# Tuning an antibody Fv against a ribosome-associated heat shock protein

The target is a Sphingomonadales ribosome-associated heat shock protein implicated in 50S subunit recycling, or possibly one domain of it: MRLDRLLVYLRLARTRSRACAFIEEGHIRLNGRHVRRAKEEIGIGDILVLPWGDGVRIIEILSLPDRRGPPGMARSHYRELDRSAQSAIAPNQTDD

The starting Fv, numbered sequentially along each chain: VH: EVQLLESGGGLVQPGGSLRLSCAASGFTSSLFGMNWVRQAPGKGLEWVSSIYKSDGSTYYADSVKGRFTISRDNSKNTLYLQMNSLRAEDTAVYYCAGGDIAGYMDVWGQGTTVTVSS VL: DIQMTQSPSSLSASVGDRVTITCRSSQRVLIWLNWYQQKPGKAPKLLIFVASQLHSGVPSRFRGSGSETDFTLTISGLQPEDSATYYCQQDFSDLETFGGGTKVEIK

Modelled complex:
């Protein structure tokens, strides 16, 4: 799924145009590297690091949305991580 | 829990070659980017090169571009820096450093010393 | 390349003082700026990542702030063990760069 569309569907960007600008300016890391292409492909299990407020959000994609839904539905497609919770990428993985 | 150990430093003449190694052990799945950072005697830190796990992309400082090659052997959890056409200004302690998902370097080796002198 | 300019290059302060180190980038690096501490003969140690986030185990007297091009590391209540050289580093660009360093001495 395209990153620019994903951000809109997950309510992480208000419009497609804002999402494109945000991505192209280099605000986002995908799996540890910077992404600058709005059409970057995102899949289940990918981890995004995004600026948010005066810090960052680290999110793992759990499923791909097919539309921009209500906030609760949007949040169901991803989960928040901290650095110690990287184990959340694999179903049988523990932090050890 | 992740440990990095550099090796392969030594004394070499200008124009010579040297290969540095960085062995990673422990929870190495947390290393999304691997870096070489050097420090000349009495000087500051200088980033040299990076390699990223996700796509294997590599990047080089202008001062080493065309002379140094970063690579990784996934089967051995080992990072390499092949240094060719060495110059006196390449004399430094070379650190291996590992980056987390957010891109910072939170794991560092002890460094290995390269001296380029006739 | 994005140039990182640290200020001052060195400073001397007393235990208990508030110390401020600045870092300025030649281009926008957004929030992608880190701070490292290095003691003589040792490898650098991460203090602050993503401009303001305190790395695990780092004392709360350290604080990072700023965004875009202007960044600050503040040490509130300087301690003897804080005698070190401090470096900022941007990792916004694929061509990462460090600042020139700021040496902090106690006295």
């Amino acid at each position: 799924m395209r990153l620019d569309r994903l951000l809109v569907y997950l309510r992480l960007a208000r419009t497609r145009s804002r999402a494109c600008a945000f991505i192209e300016e280099g605000h986002i890391r995908l799996n540890g590297r910077h992404v600058r292409r709005a059409k970057e492909e995102i899949g289940i299990g990918d981890i995004l690091v995004l600026p948010w407020g005066d810090g960052v959000r680290i999110i793992e994609i759990l499923s791909l949305p097919d539309r921009r839904g209500p906030p609760g539905m949007a949040r169901s497609h991803y989960r928040e991580l901290d650095r110690s919770a990287q184990s959340a990428i694999a179903p049988n993985q523990t932090d050890d | 829990e992740v440990q990095l150990l550099e090796s392969g430093g030594g004394l070499v003449q200008p124009g010579g070659s040297l290969r540095l190694s960085c062995a990673a052990s422990g929870f190495t799945s947390s290393l999304f980017g691997m870096n070489w950072v050097r420090q000349a005697p009495g000087k500051g830190l200088e980033w040299v090169s990076s390699i990223y796990k996700s796509d294997g992309s590599t990047y080089y400082a202008d001062s080493v571009k065309g002379r140094f090659t970063i690579s990784r052997d996934n089967s051995k959890n080992t990072l390499y820096l092949q240094m060719n056409s060495l110059r006196a200004e390449d004399t430094a302690v070379y650190y291996c450093a590992g980056g987390d998902i957010a891109g910072y370097m939170d794991v560092w080796g002890q460094g290995t010393t390269v001296t380029v002198s006739s | 390349d994005i140039q990182m300019t640290q200020s001052p290059s060195s400073l001397s302060a007393s235990v208990g003082d508030r110390v401020t180190i600045t870092c300025r980038s030649s281009q926008r690096v957004l929030i992608w700026l880190n701070w490292y501490q290095q003691k003589p003969g040792k490898a650098p140690k991460l203090l602050i990542f993503v401009a303001s986030q305190l790395h695990s185990g780092v004392p709360s007297r350290f604080r990072g702030s700023g965004s875009e091009t202007d960044f600050t590391l503040t040490i509130s209540g300087l301690q003897p063990e804080d005698s070190a050289t401090y470096y900022c580093q941007q990792d916004f660009s694929d061509l990462e760069t460090f600042g020139g360093g700021t040496k902090v001495e106690i006295k």

All structures and binding outcomes here are computed, not measured.

## Heavy CDR3 and the surrounding loops

Step 1. Re: heavy Tyr104 to Ala, this binder is predicted to grip the target more tightly. Both side chains only graze target Arg83, so the ring apparently adds little. Light Phe92 gains contact with target Arg36, perhaps through a small shift in fit. This variant becomes the incumbent, the design the next step builds on and is compared with.

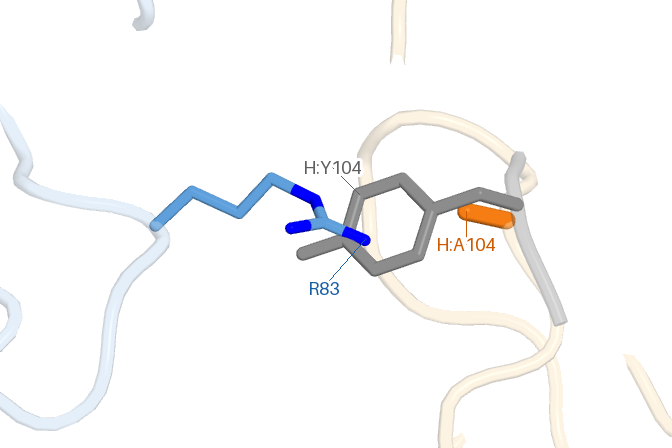
Heavy Tyr104 to Ala beside target Arg83, with the old side chain gray, the new one orange and the target blue. In every panel, a dashed line is a polar contact in that particular model; a bond that most other predictions lack is treated as absent in the text.

Step 2. The outcome of heavy Ile101 to Val and Ala102 to Thr is a predicted gain in binding. Val101 keeps the hydrophobic contacts with target Ile47, Val49 and Ile58, gives up Asn31 and forms a backbone-to-backbone hydrogen bond with Gly32. Thr102 preserves the backbone bond to target Arg29. The shorter valine may let the loop settle closer, though neither change is tested alone. Both carry forward.

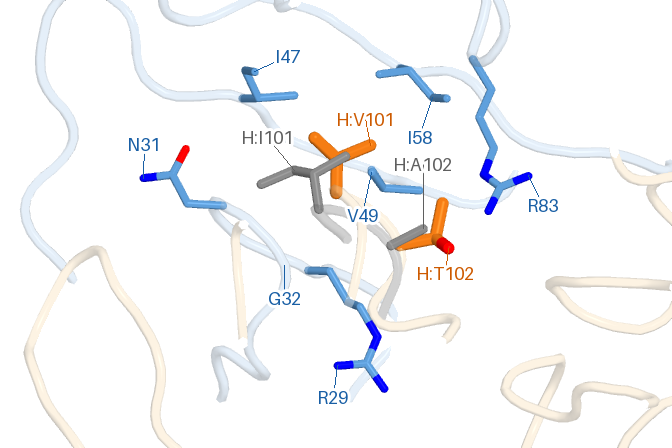
Heavy Ile101 to Val and Ala102 to Thr with target Arg29, Gly32, Ile47, Val49 and Ile58.

Step 3. Tried heavy Ser29 to Gly and Asp55 to Gln, with light Leu30 to Gln and Phe49 to Lys; binding drops, per the model. Heavy Gln55 hydrogen-bonds to target Arg33 and Glu40 but loses the salt bridge to Arg33. Light Lys49 hardly reaches target Arg83, where the framework phenylalanine rested, and brings a like charge. New hydrogen bonds from light Gln30 to target Glu25 and His27 apparently cannot compensate. The incumbent stays.

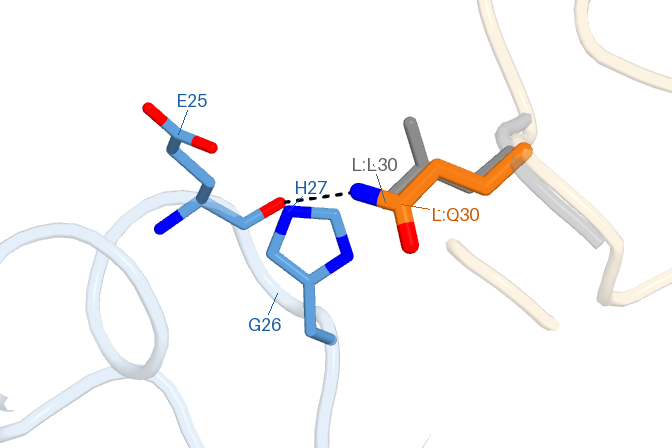
Light Leu30 to Gln with target Glu25, Gly26 and His27.

Step 4. The complex with the heavy Val101 to Tyr variant is predicted to be weaker than the incumbent's. Tyrosine keeps the bond to target Gly32 and contact with Ile47 and Ile58, but loses Val49, while light Gln53 picks up target Val56. This hydrophobic patch seems to suit a compact aliphatic group better than a long, polar-tipped ring. Valine stays.

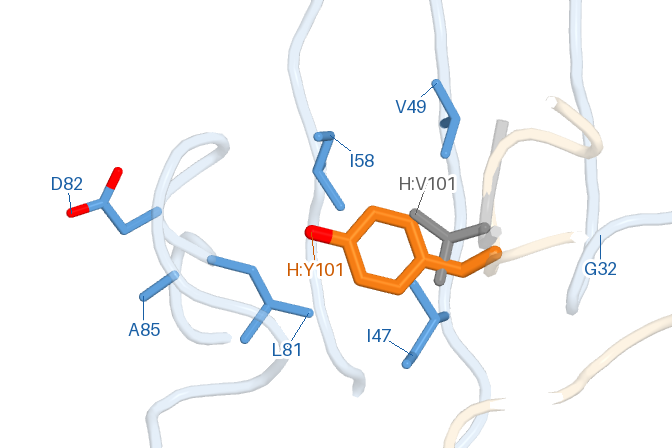
Heavy Val101 to Tyr with target Gly32, Ile47, Val49 and Ile58.

## Heavy CDR1, CDR2 and their neighbors

Step 5. Put simply, heavy Phe27 to Leu, Ser54 to Phe, Asp55 to Thr and Asp100 to Ala make the modelled binder stick less tightly. Heavy Asp55 and Asp100 had formed salt bridges with target Arg33 and Arg83, respectively, which neutral replacements cannot do. Heavy Phe54 still meets target Asn31 but lacks serine's hydrogen bond to Arg33. Lost polar pairing is the likely cost, and the set is dropped.

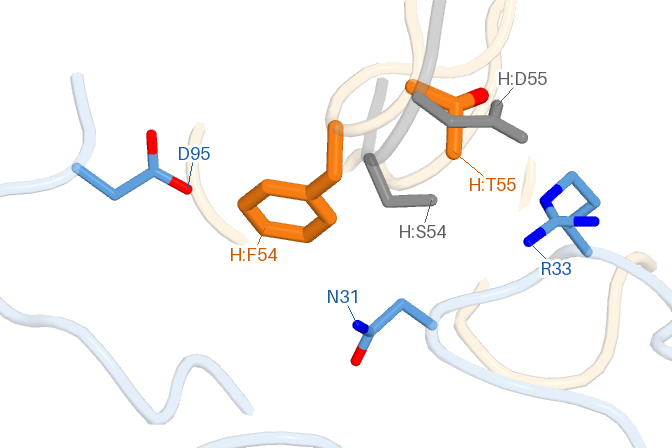
Heavy Ser54 to Phe and Asp55 to Thr with target Asn31 and Arg33.

Step 6. When you put in heavy Ser54 to Tyr and Thr102 to Asp, with light Ile31 to Trp and Trp32 to Pro, predicted affinity falls sharply. The variant cannot be placed reliably, so its contacts are unknown. In the incumbent, light Trp32 lies against target His27 and Arg29 and hydrogen-bonds to the Gly26 backbone. Proline offers neither the broad ring nor the donor, making it a suspect, though any of these changes could contribute. None is kept.

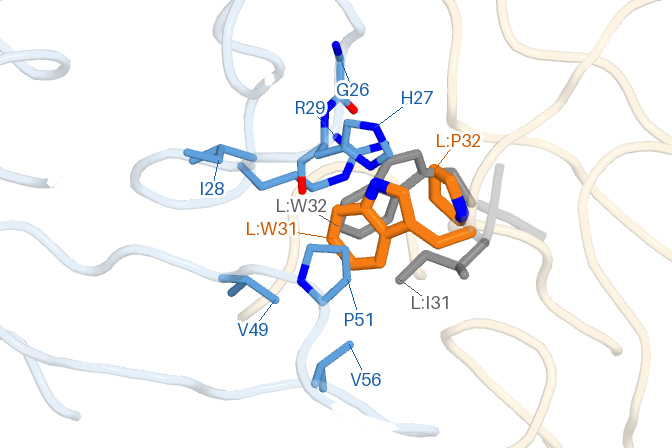
Light Ile31 to Trp and Trp32 to Pro, overlaid on the incumbent's pose near target Gly26, His27, Arg29 and Pro51.

Step 7. Re: heavy Phe32 to Leu and Tyr52 to Arg, the computed binding is looser. Leu32 touches target Gly32 instead of Asn31 and Ile47. Arg52 only brushes target Gly32 and Arg33, which the tyrosine lay against, and may be repelled by Arg33. Heavy Ser54, Asp55 and Val101 also lose packing, suggesting that the rings support their neighbors. Both aromatics stay.

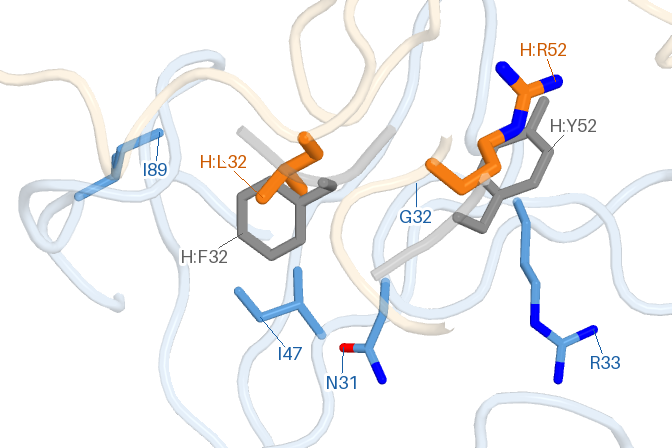
Heavy Phe32 to Leu and Tyr52 to Arg with target Asn31, Gly32, Arg33 and Ile47.

Step 8. The outcome of heavy Leu31 to Ile and Lys53 to Arg is no real change in predicted binding. These conservative swaps make no lasting target contact before or after, so the incumbent stands.

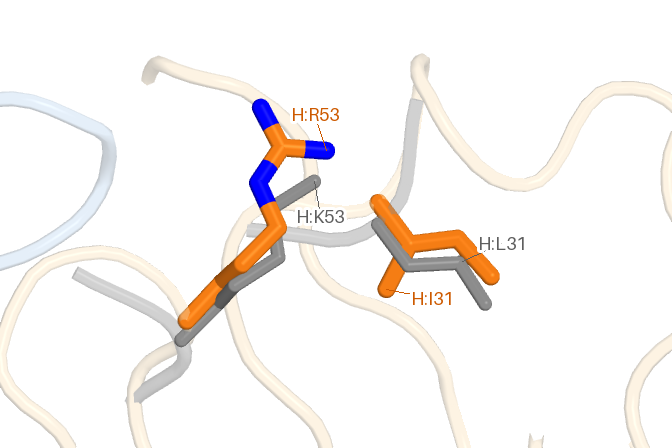
Heavy Leu31 to Ile and Lys53 to Arg, with no target residue near enough to draw.

Step 9. Tried heavy Tyr52 to Phe, Thr102 to Leu and Gly103 to Ser, with light Ser52 to Lys; modelled binding drops. Heavy Leu102 reaches target Val49, Ile58 and Arg83 but loses the backbone bond to Arg29, while heavy Val101 loses target Ile58. Heavy Phe52 keeps target Arg33 but not Gly32, and light Trp32 and Phe92 shed contacts too. The larger leucine may displace the loop. The set is discarded.

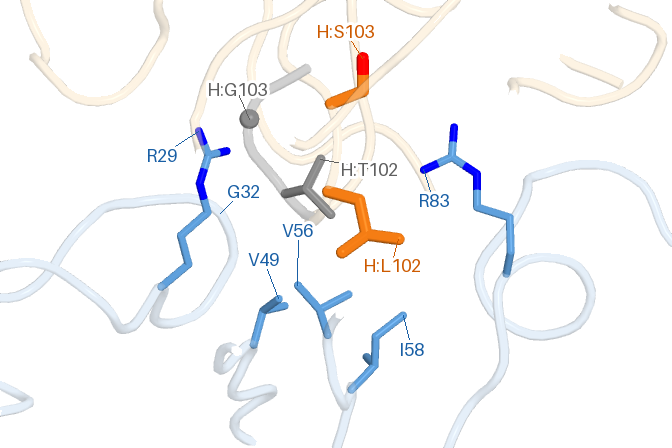
Heavy Thr102 to Leu and Gly103 to Ser with target Arg29, Val49, Ile58 and Arg83.

Step 10. With heavy Ser29 to Asp, Leu31 to Ile and Gly33 to Ser, plus light Ser52 to Gln, the complex is predicted to be tighter than the incumbent's. The new heavy residues make no steady contact, and light Gln52 only skims target Asp54, as serine did. However, heavy Ser30 now meets target Ser84, and heavy Phe32 adds target Gly32. Heavy CDR1 may be better positioned, but the contacts single out no change. All carry forward.

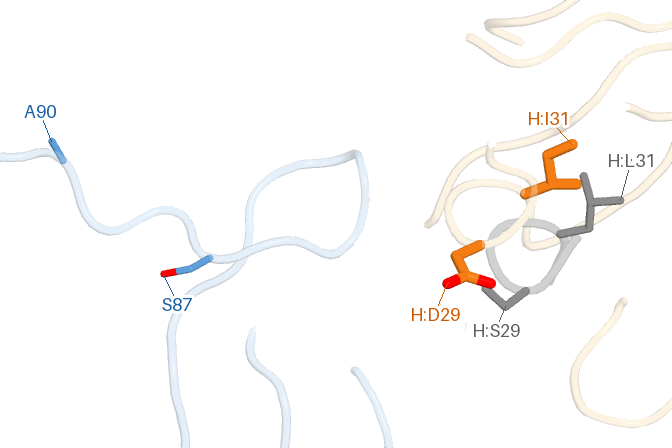
Heavy Ser29 to Asp and Leu31 to Ile near target Ser87 and Ala90.

## The light loops and the heavy residues alongside

Step 11. Put simply, heavy Asp55 to Val, with light Asp91 to Asn, Phe92 to His and Asp94 to Leu, weakens predicted binding. Heavy Val55 loses the salt bridge to target Arg33. Light Asn91 keeps its backbone bond to target Arg29 but loses that salt bridge and the bond to His34. Light His92 still bonds to target His34 and Arg36 but leaves Gly26. Removing acids from this arginine-rich face probably hurts, and the incumbent remains.

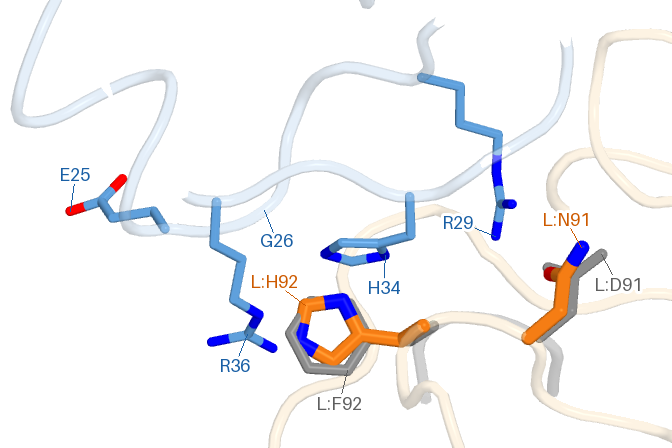
Light Asp91 to Asn and Phe92 to His with target Gly26, Arg29, His34 and Arg36.

Step 12. When you put in heavy Ser30 to Thr and Thr102 to Asp, with light Val50 to Ile and Gln52 to Lys, expected affinity falls. Heavy Asp102 keeps the bond to target Arg29 and adds a salt bridge to Arg83, while the other changed positions hold their contacts. But heavy Phe32 loses target Gly32 and Ala85, and light Gln53 loses target Gly55. Heavy Asp100 already pairs with that arginine, so another acid may add little. Nothing carries forward.

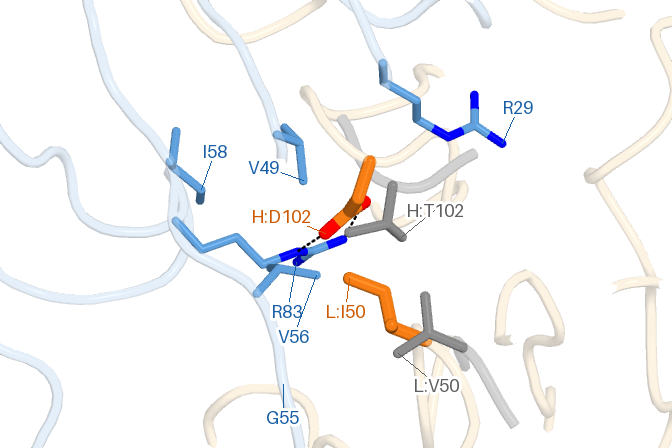
Heavy Thr102 to Asp and light Val50 to Ile with target Arg29, Val56 and Arg83.

Step 13. Re: heavy Ser30 to Arg and light Ile31 to Met, predicted binding about matches the incumbent's. Light Met31 keeps target Pro51 and adds Val56, while heavy Arg30 makes only glancing contact with target Ser84 and Gln86. The effects may be small or may cancel. Neither is adopted.

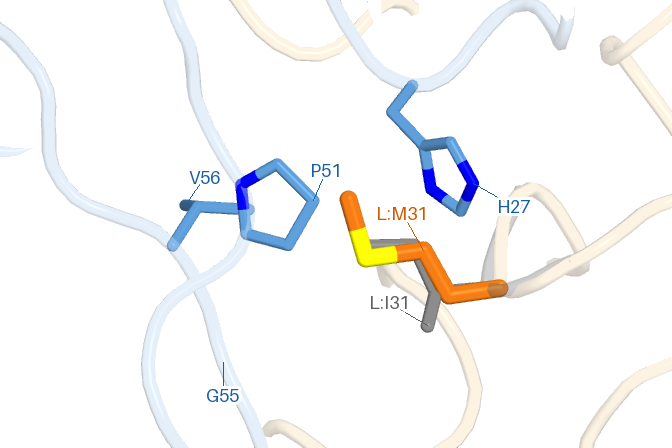
Light Ile31 to Met with target Pro51 and Val56.

Step 14. The outcome of light Val50 to Trp is a predicted loss of binding. Tryptophan keeps target Val56 and reaches Ile58, but light Gln53 loses its hydrogen bond to the target Asp54 backbone and its contact with Gly55. Heavy Ser30 also leaves target Ser84. The bulky ring probably pushes the surfaces apart, so valine stays.

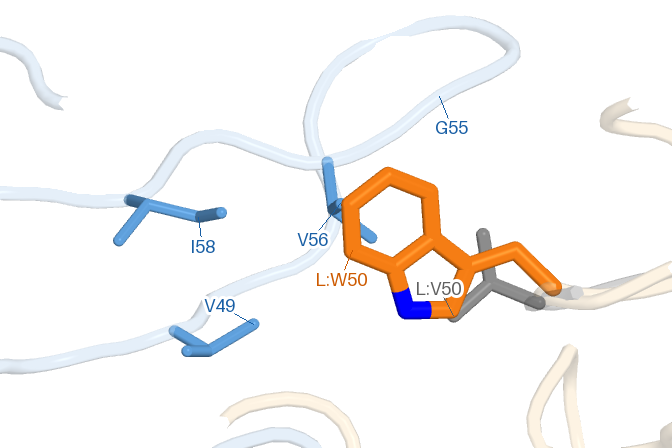
Light Val50 to Trp with target Gly55, Val56 and Ile58.

## Heavy CDR3 and CDR1 by the target's tail

Step 15. Tried heavy Asp29 to Ser, Asp100 to Leu and Thr102 to Ile, with light Phe92 to Leu; binding drops in the model. Heavy Ile102 adds target Val49 and Ile58, and heavy Ser29 bonds to target Gln86. However, heavy Leu100 forfeits the salt bridge to target Arg83, and light Leu92 rests against target His34 without the backbone bonds to His34 and Arg36. Those losses plausibly outweigh the gains, and the incumbent stays.

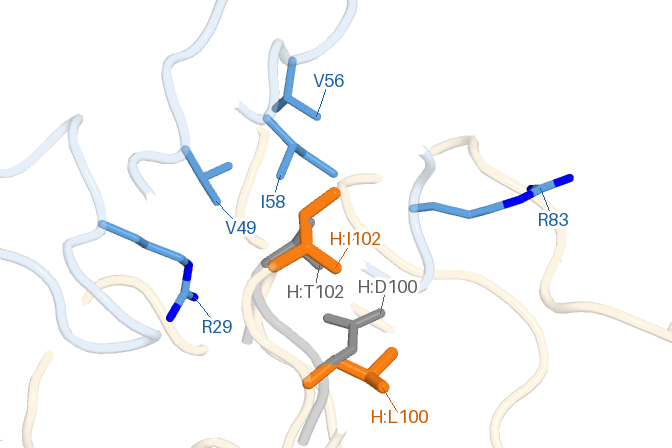
Heavy Asp100 to Leu and Thr102 to Ile with target Arg29, Val49, Ile58 and Arg83.

Step 16. The complex with the heavy Ser30 to Gly variant is predicted to be about as tight as the incumbent's. Contact with target Ser84 fades to a graze, suggesting that this side chain contributes little. Serine is retained.

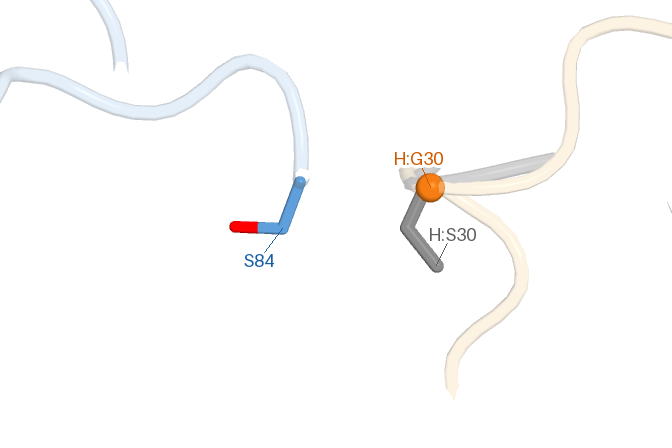
Heavy Ser30 to Gly beside target Ser84.

## The whole interface

The best design comes from step 10 and is predicted to bind far better than the start, with a confidently modelled interface. It carries heavy Ser29 to Asp, Leu31 to Ile, Gly33 to Ser, Ile101 to Val, Ala102 to Thr and Tyr104 to Ala, plus light Ser52 to Gln.

Its sequence: VH: EVQLLESGGGLVQPGGSLRLSCAASGFTDSIFSMNWVRQAPGKGLEWVSSIYKSDGSTYYADSVKGRFTISRDNSKNTLYLQMNSLRAEDTAVYYCAGGDVTGAMDVWGQGTTVTVSS VL: DIQMTQSPSSLSASVGDRVTITCRSSQRVLIWLNWYQQKPGKAPKLLIFVAQQLHSGVPSRFRGSGSETDFTLTISGLQPEDSATYYCQQDFSDLETFGGGTKVEIK

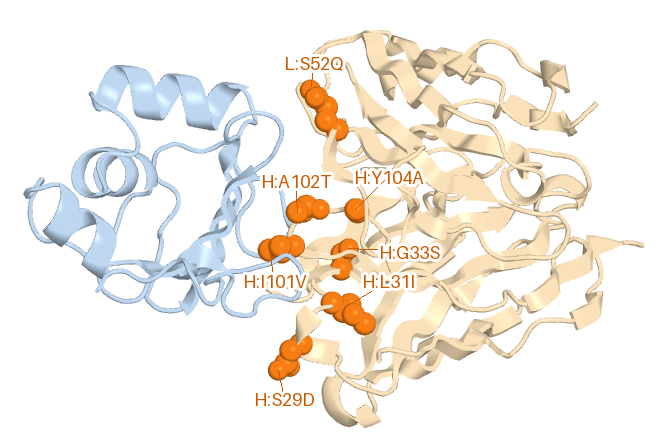
The final complex, with the target pale blue, the binder pale orange and side chains that differ from the start as orange spheres.

The predictions favor acids facing the target's arginines: light Asp91 at Arg29, heavy Asp55 at Arg33, and heavy Asp100 and Asp106 at Arg83. They also favor aromatics at heavy 32 and 52 and light 32, 49 and 92, covering the target's Gly26 to Arg36 stretch, Ile47 and Arg83. This evidence comes from grouped changes, and heavy Asp106 is never varied.

Single changes give firmer support for valine at heavy 101 and light 50, against the hydrophobic patch of target Val49, Val56 and Ile58, and for alanine over tyrosine at heavy 104. Threonine is the favored choice at heavy 102, with its backbone bonded to target Arg29, while heavy 30 appears tolerant.

Going by the predictions, avoid large rings at heavy 101 and light 50, neutral replacements for the paired acids, and positive charges facing the arginines. Added contacts tend not to pay when existing salt bridges, backbone bonds or neighboring packing are lost along the way.